# A nanobody against a DUF2849 protein

An arginine in a target loop meets both the backbone and an acidic side chain of this nanobody's CDR3. The target is a DUF2849 domain-containing protein from Alphaproteobacteria.

Target sequence: MKVITANRLLDGDVVWLGAGNAWVERITMAEVFEGKDAVAGALATGAAAEKNQEVVGVYDTDVTLENGVITPKRLREKIRAAGPTTHPNLGKQAQAVSA

Starting nanobody: EVQLLESGGGEVQPGGSLRLSCAASGFTFSSSPMSWYRQAPGKQREWVSTIFNSGLTRYAESVKGRFTISRDNAKNTLYLQMSSLRAEDTAVYYCATYNTVGSGYYYEPPAYWGQGTLVTVKP

Folding the sequences together gives this model.
């Protein structure tokens, strides 16, 4: 299973591609893709959003479902999903500016 | 306010079938992953199945091939079709969904739960 992730251009926040081609701030709301064709289509959607300057750094990453909890396979993606936002007043934990 | 109400539980013979329903309100159902959990007497609550907003499904190994999760976004309703029921499937079955607002953690279990519906598989 894969999700599509990026950083929002305006604020640098970690986002995932959700339903209706919307970018969501919680991995639990990310659309989950399975199969090469579905992932390729989702990456194309992300590339269009990147071209439109909505997001940067679009890529797919592996997730698993552990006891009903969506969990990234790689440590870097676990940290991104749980890590601080660049907008500390928007409800995520205390943050460091990403650069 | 998020509300989840399970129904369709009851008694059934081994090998039998039962369909559970979960009526949902207070959130955008069509954009949310939905899960079923169960809790047998004296045991911890365990995950059964999840359906994502895309329609992709996942199952615990103990129910794979016997249970089918589905959703009807027009009716805001989650279903669990249970077949080939066994005595070990006896439990209270819970509908659950995830936090959609505020701070997010990727290890976050479902934030919202129904009251449960009892399924009893006779010996």
């Amino acid at each position: 299973m894969k999700v599509i992730t990026a950083n929002r251009l305006l604020d640098g926040d970690v986002v995932w591609l959700g339903a209706g081609n919307a970018w969501v701030e919680r991995i639990t709301m990310a659309e989950v893709f399975e199969g090469k064709d579905a992932v390729a289509g989702a990456l194309a959607t992300g590339a269009a959003a990147e071209k439109n300057q909505e997001v940067v750094g679009v890529y797919d990453t592996d997730v698993t479902l552990e006891n009903g909890v969506i969990t990234p396979k790689r440590l870097r993606e676990k940290i991104r999903a749980a890590g601080p936002t660049t907008h500390p007043n928007l409800g995520k934990q205390a943050q460091a500016v990403s650069a | 306010e998020v509300q989840l109400l399970e129904s369709g539980g009851g008694e059934v013979q081994p090998g039998g079938s039962l369909r559970l329903s979960c009526a949902a309100s207070g959130f955008t159902f069509s954009s949310s992953p939905m899960s079923w959990y169960r809790q047998a007497p004296g045991k911890q609550r365990e995950w059964v199945s999840t359906i994502f907003n895309s329609g992709l499904t996942r199952y615990a190994e103990s129910v794979k091939g016997r249970f089918t999760i589905s959703r009807d976004n027009a009716k805001n309703t989650l279903y669990l079709q249970m077949s080939s029921l066994r005595a070990e499937d006896t439990a209270v079955y819970y509908c659950a969904t995830y936090n959609t607002v505020g701070s997010g953690y990727y290890y976050e279990p479902p934030a919202y739960w129904g009251q449960g519906t009892l399924v009893t598989v006779k010996p």

All structures and binding outcomes here are predictions, untested by experiment. Numbering is sequential along each chain and follows no antibody scheme. Every swap is made in the template, the best nanobody so far, which changes only where stated.

## CDR3 and CDR2 at the interface

What happens with threonine in place of Ser103 and tryptophan in place of Glu108? The design is predicted to bind worse, and its placement is uncertain. In the template, Ser103's backbone hydrogen-bonds to target Arg26, and Glu108 forms a salt bridge with it. Losing that charge pairing may contribute, though neither swap is isolated.

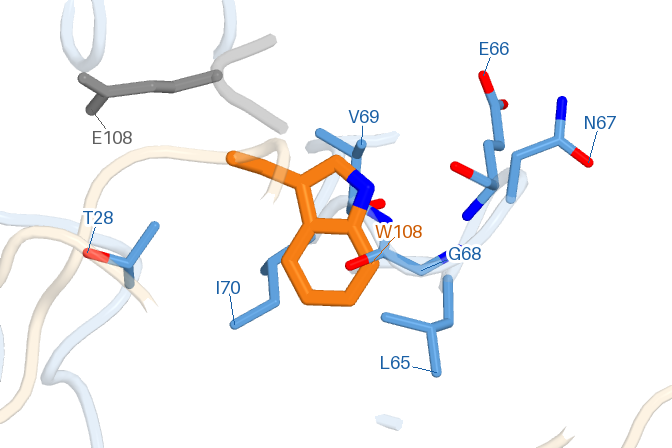
Tryptophan (orange) in place of Glu108 (gray), overlaid on the template's pose, with target Asn67, Gly68 and Val69 in blue. Throughout, dashed lines are the polar contacts of just the one model drawn; the text counts only contacts that most of the models share.

Does valine in place of Asn53 matter? Predicted binding is about the same. Valine rests against target Ala19, which asparagine only grazes, but binder Leu56 loses contact with target Met1, perhaps offsetting the gain.

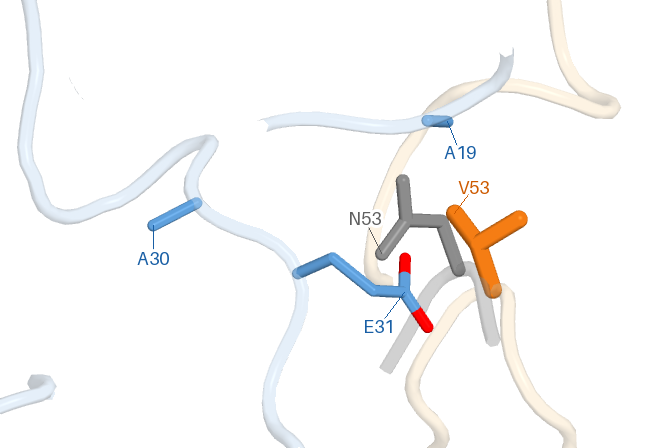
Valine in place of Asn53, with target Ala19, Ala30 and Glu31.

How does proline in place of Thr100 fare? It is expected to help, and this design becomes the template. Both residues lie against target Met29, so contacts do not explain the gain. Proline may stiffen CDR3 in a suitable shape.

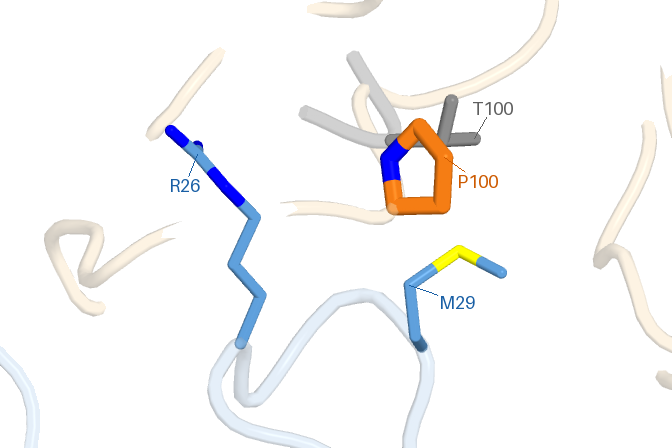
Proline in place of Thr100, with target Arg26 and Met29.

What about threonine in place of Asn53 and glutamate in place of Arg58? The pair is strongly disfavored by the calculation, which finds no reliable binding arrangement. In the template, Asn53 touches target Ala19, while Arg58 lies against target Met1 and Leu65 and pairs with target Glu34. A glutamate could repel that acidic partner.

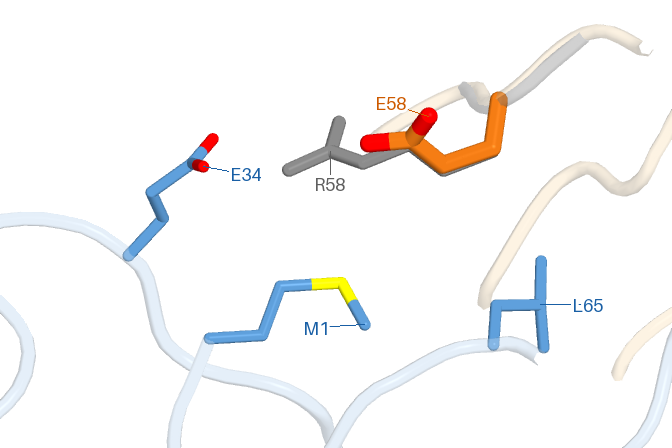
Glutamate in place of Arg58, overlaid on the template's pose, with target Met1, Glu34 and Leu65.

What follows from valine in place of Leu56 and phenylalanine in place of Val101? The design is predicted to bind more tightly, and both swaps carry forward. Val56 keeps contact with target Val32 but leaves Glu34, and Phe101 retains the backbone hydrogen bond to target Arg26. Binder Ser54 gains a hydrogen bond to target Val32's backbone, a possible source of the benefit.

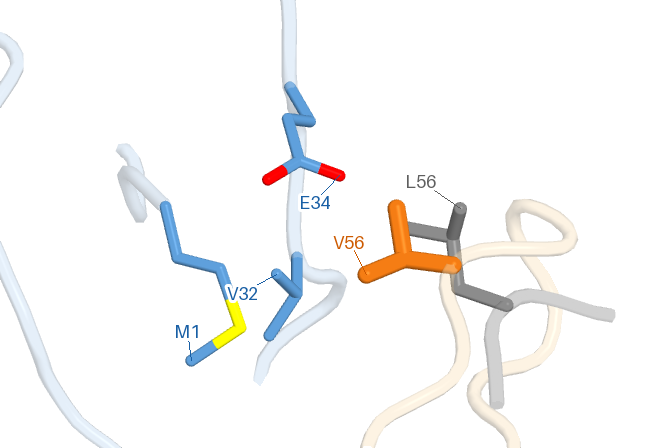
Valine in place of Leu56, with target Met1, Val32 and Glu34.

How do glycine in place of Arg58 and isoleucine in place of Tyr98 affect binding? They are expected to hurt. Glycine gives up the salt bridge to target Glu34, and isoleucine touches target Thr28 and Met29 without tyrosine's hydrogen bond to the Gly68 backbone. Binder Pro33, Thr50 and Asn99 also lose packing, suggesting a wider loosening.

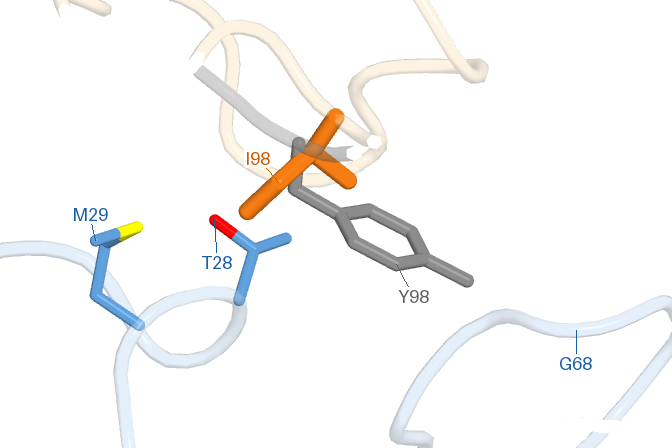
Isoleucine in place of Tyr98, with target Thr28, Met29 and Gly68.

What comes of threonine in place of Asn53 and valine in place of Tyr106? The combination is computed to be favorable and becomes the template. Val106 settles against the target's helical Ala81 and Ala82, which tyrosine only brushes, and binder Tyr105 gains a backbone hydrogen bond to target Arg26. Thr53 still touches target Ala19. The gains may outweigh the backbone bonds to target Glu31 that binder positions 53 and 54 lose.

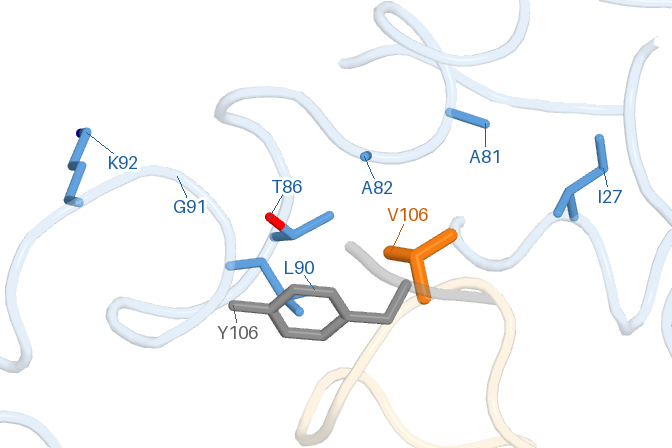
Valine in place of Tyr106, with target Ile27, Ala81 and Ala82.

Does binding change with aspartate in place of Tyr105 and tryptophan in place of Pro109? This design is predicted to bind more weakly. Position 105 loses its backbone bond to target Arg26, while tryptophan, like proline, only skims the target around Val69. Binder Tyr98 and Asn99 lose some packing too, apparently without compensation.

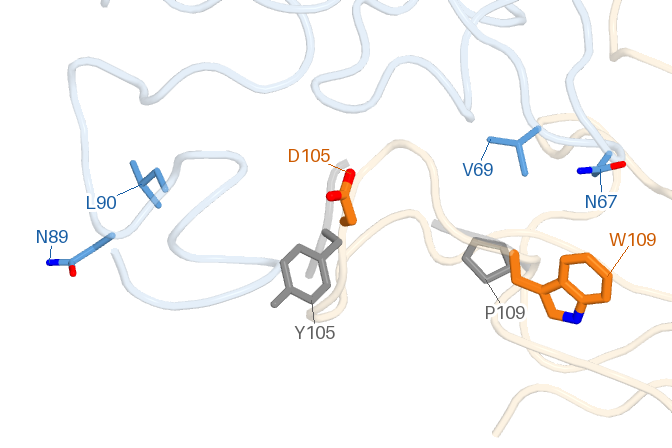
Aspartate in place of Tyr105 and tryptophan in place of Pro109, with target Asn67, Val69, Asn89 and Leu90.

## CDR1 beside target Ala19

What do asparagine in place of Ser30 and isoleucine in place of Ser31 do? They are computed to be unfavorable. Isoleucine sits closer against target Ala19, while position 30 stays peripheral. In CDR3, Tyr105 loses its bond to target Arg26 and Val106 its contact with target Ala82, so the cost may be indirect.

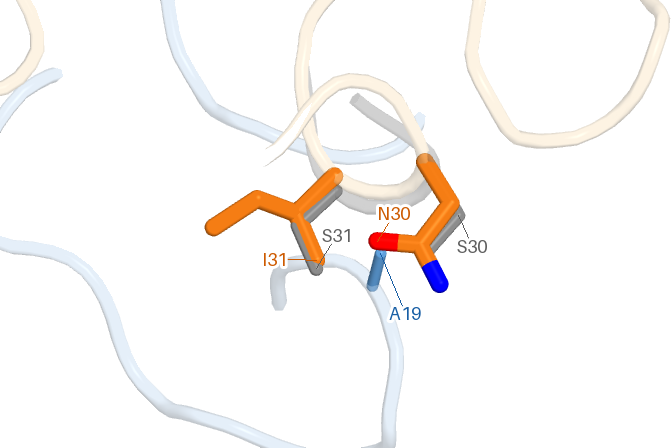
Asparagine in place of Ser30 and isoleucine in place of Ser31, with target Ala19.

## Around target Arg26 and Glu34

How does a design with aspartate in place of Asn99 and valine in place of Gly104 compare? The calculation disfavors it. Position 99 lets go of target Arg26, and binder Phe101 and Tyr105 also lose their backbone bonds to it. Position 104 trades a faint contact with that arginine for one with target Ala82. Either swap might reshape the loop.

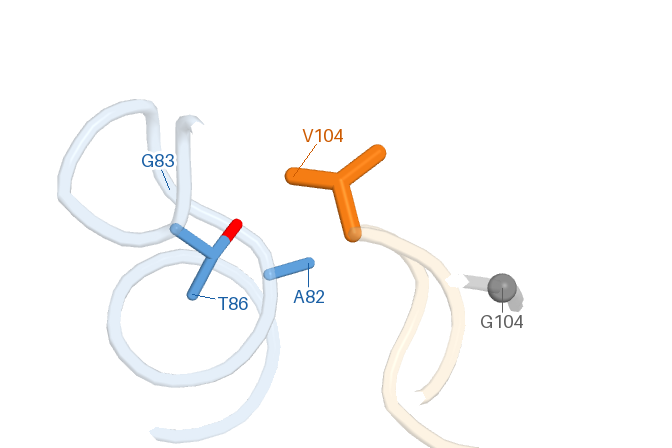
Valine in place of Gly104, with the template overlaid on the new pose, beside target Ala82, Gly83 and Thr86.

What about threonine in place of Arg58 and serine in place of Glu108? The design is predicted to bind far worse. These short, neutral side chains forfeit the salt bridges to target Glu34 and Arg26, respectively, and binder Asn99 loses its backbone bond. New packing of binder Val56 against target Phe33 and Glu34 seems a poor substitute.

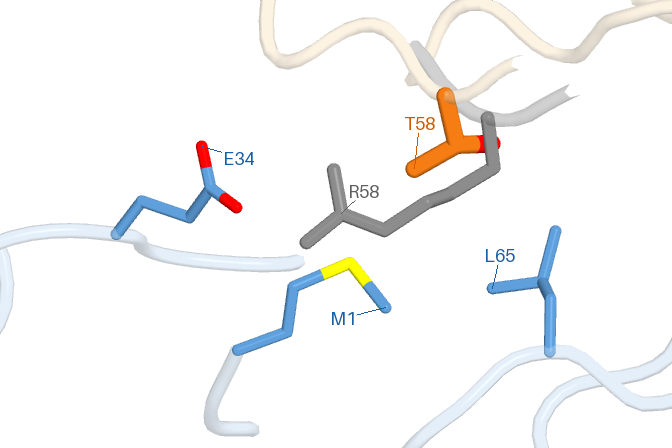
Threonine in place of Arg58, with target Met1, Glu34 and Leu65.

What happens with glutamine in place of Asn99 and isoleucine in place of Tyr105? The swaps are expected to hurt greatly, and the complex cannot be modelled with confidence. Both original residues hydrogen-bond to target Arg26 through their backbones, so their side chains may matter by supporting the loop's shape.

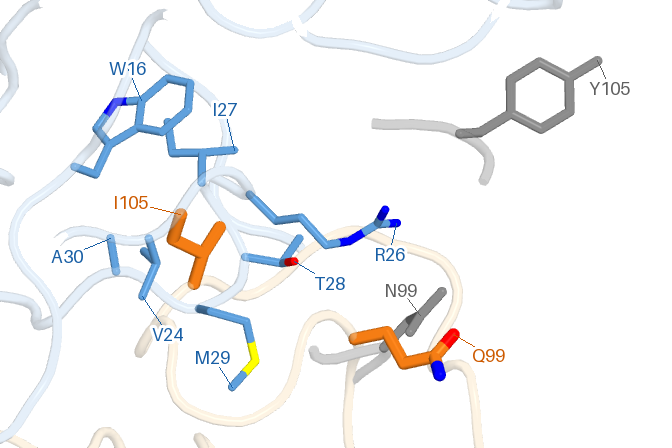
Glutamine in place of Asn99 and isoleucine in place of Tyr105, overlaid on the template's pose, with target Arg26, Thr28 and Met29.

## The target helix from Glu77 to Ala82

How do tyrosine in place of Val106 and glycine in place of Ala111 fare? Computed binding hardly changes. Tyrosine now contacts target Ala81 and Ala82 as valine does, and position 111 stays off the target, although binder Tyr105 loses its bond to target Arg26. Valine therefore seems inessential at 106.

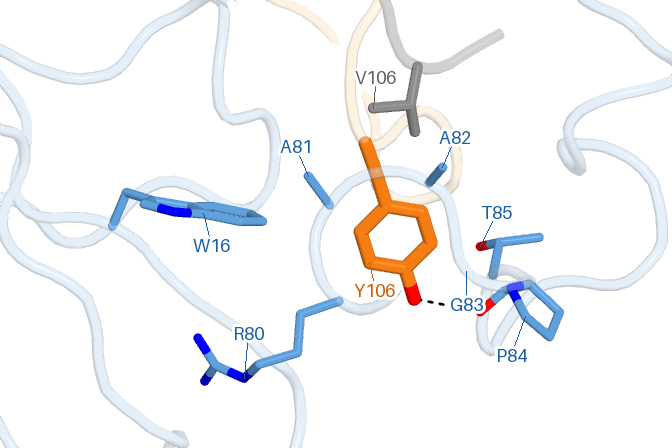
Tyrosine in place of Val106, with target Ala81 and Ala82.

What is the effect of threonine in place of Tyr107? The calculation rates it about even. Tyrosine contacts target Ile27, Pro72, Lys78 and Ala81 and hydrogen-bonds to the Lys78 backbone, whereas threonine meets only target Thr71. The contacts do not explain this tolerance.

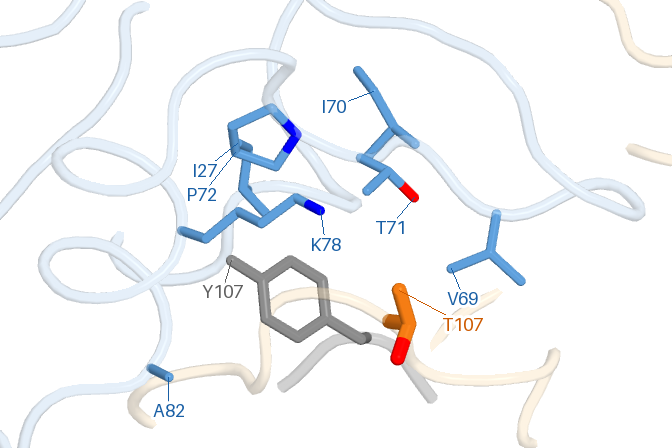
Threonine in place of Tyr107, with target Ile27, Thr71, Pro72 and Lys78.

## CDR2 and the flanks of the site

Does tyrosine in place of Ser54 make a difference? It is predicted to bind worse. Tyrosine keeps contact with target Glu31, adds a backbone hydrogen bond to it and reaches target Phe33, but lacks serine's bond to the target Val32 backbone. A small, well-placed hydroxyl appears worth more than extra surface.

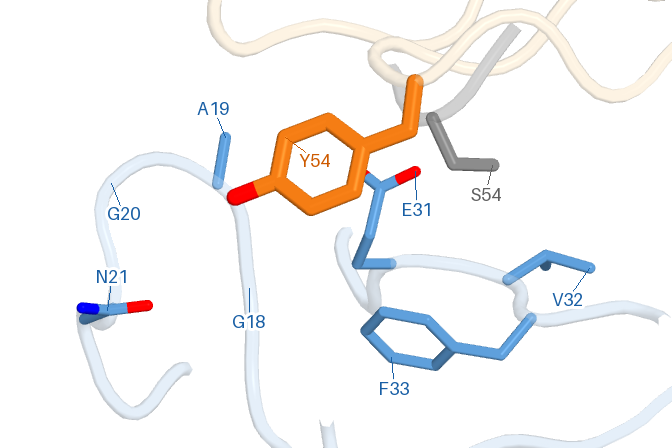
Tyrosine in place of Ser54, with target Glu31, Val32 and Phe33.

What follows from aspartate in place of both Arg58 and Tyr105? The design is computed to be highly unfavorable, with no dependable pose. Asp58 would put like charges where the template has a salt bridge to target Glu34, and Asp105 might disturb the backbone bond to target Arg26.

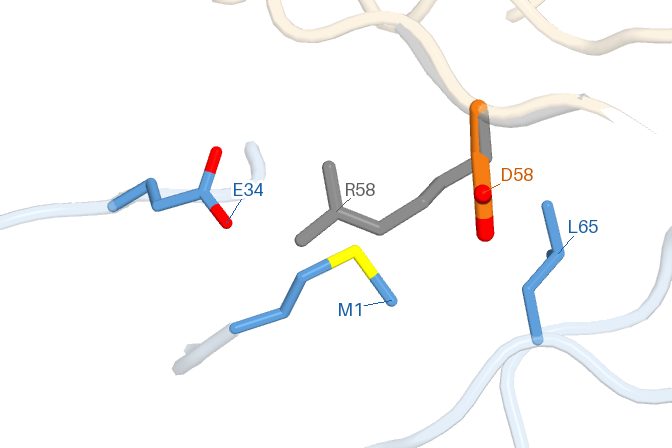
Aspartate in place of Arg58, overlaid on the template's pose, with target Met1, Glu34 and Leu65.

How do phenylalanine in place of Ser31 and tryptophan in place of Tyr107 compare with the template? Binding is expected to stay similar. Phenylalanine firms up a glancing contact with target Ala19, and binder Val56 reaches target Glu34. Of tyrosine's contacts, tryptophan keeps only the packing against target Lys78, so gains and losses may cancel.

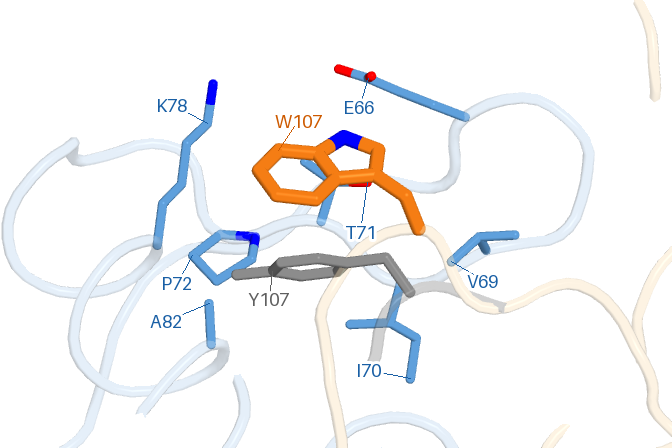
Tryptophan in place of Tyr107, with target Thr71, Pro72 and Lys78.

## The whole interface

The best design carries Thr53, Val56, Pro100, Phe101 and Val106. It is predicted to bind far better than the starting nanobody, with moderate confidence in the modelled interface.

Its sequence: EVQLLESGGGEVQPGGSLRLSCAASGFTFSSSPMSWYRQAPGKQREWVSTIFTSGVTRYAESVKGRFTISRDNAKNTLYLQMSSLRAEDTAVYYCATYNPFGSGYVYEPPAYWGQGTLVTVKP

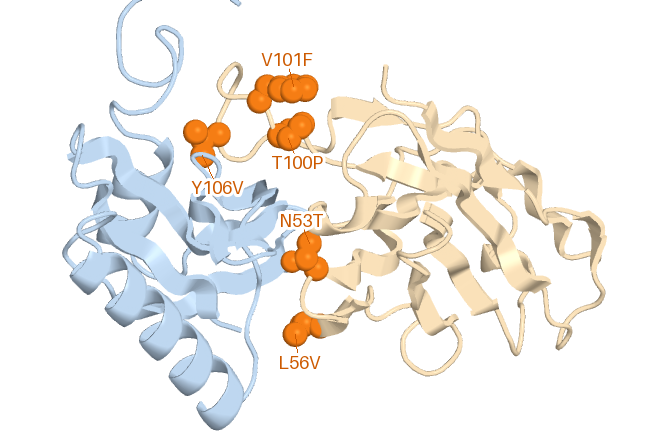
The final complex, with the target pale blue, the binder pale orange and side chains that differ from the start as orange spheres.

The predictions favor a binder with complementary charges: Arg58 facing target Glu34, and Glu108 facing target Arg26. They also favor a CDR3 that offers that arginine backbone hydrogen bonds from positions 99, 101, 103 and 105, with proline at 100 against target Met29. Every design replacing Arg58, Asn99, Tyr105 or Glu108 is disfavored, though each carries two swaps, so individual contributions are inferred.

At binder position 54, small, polar serine is preferred to tyrosine. Binder Trp47, Thr50 and Phe52 cover target Leu65 in the model but are never varied, while Tyr98 bonds to the target Gly68 backbone. Binder positions 53, 106 and 107 appear more permissive. The calculations argue against acidic or short side chains at 58, bulk at 54, and swaps that draw CDR3 away from target Arg26.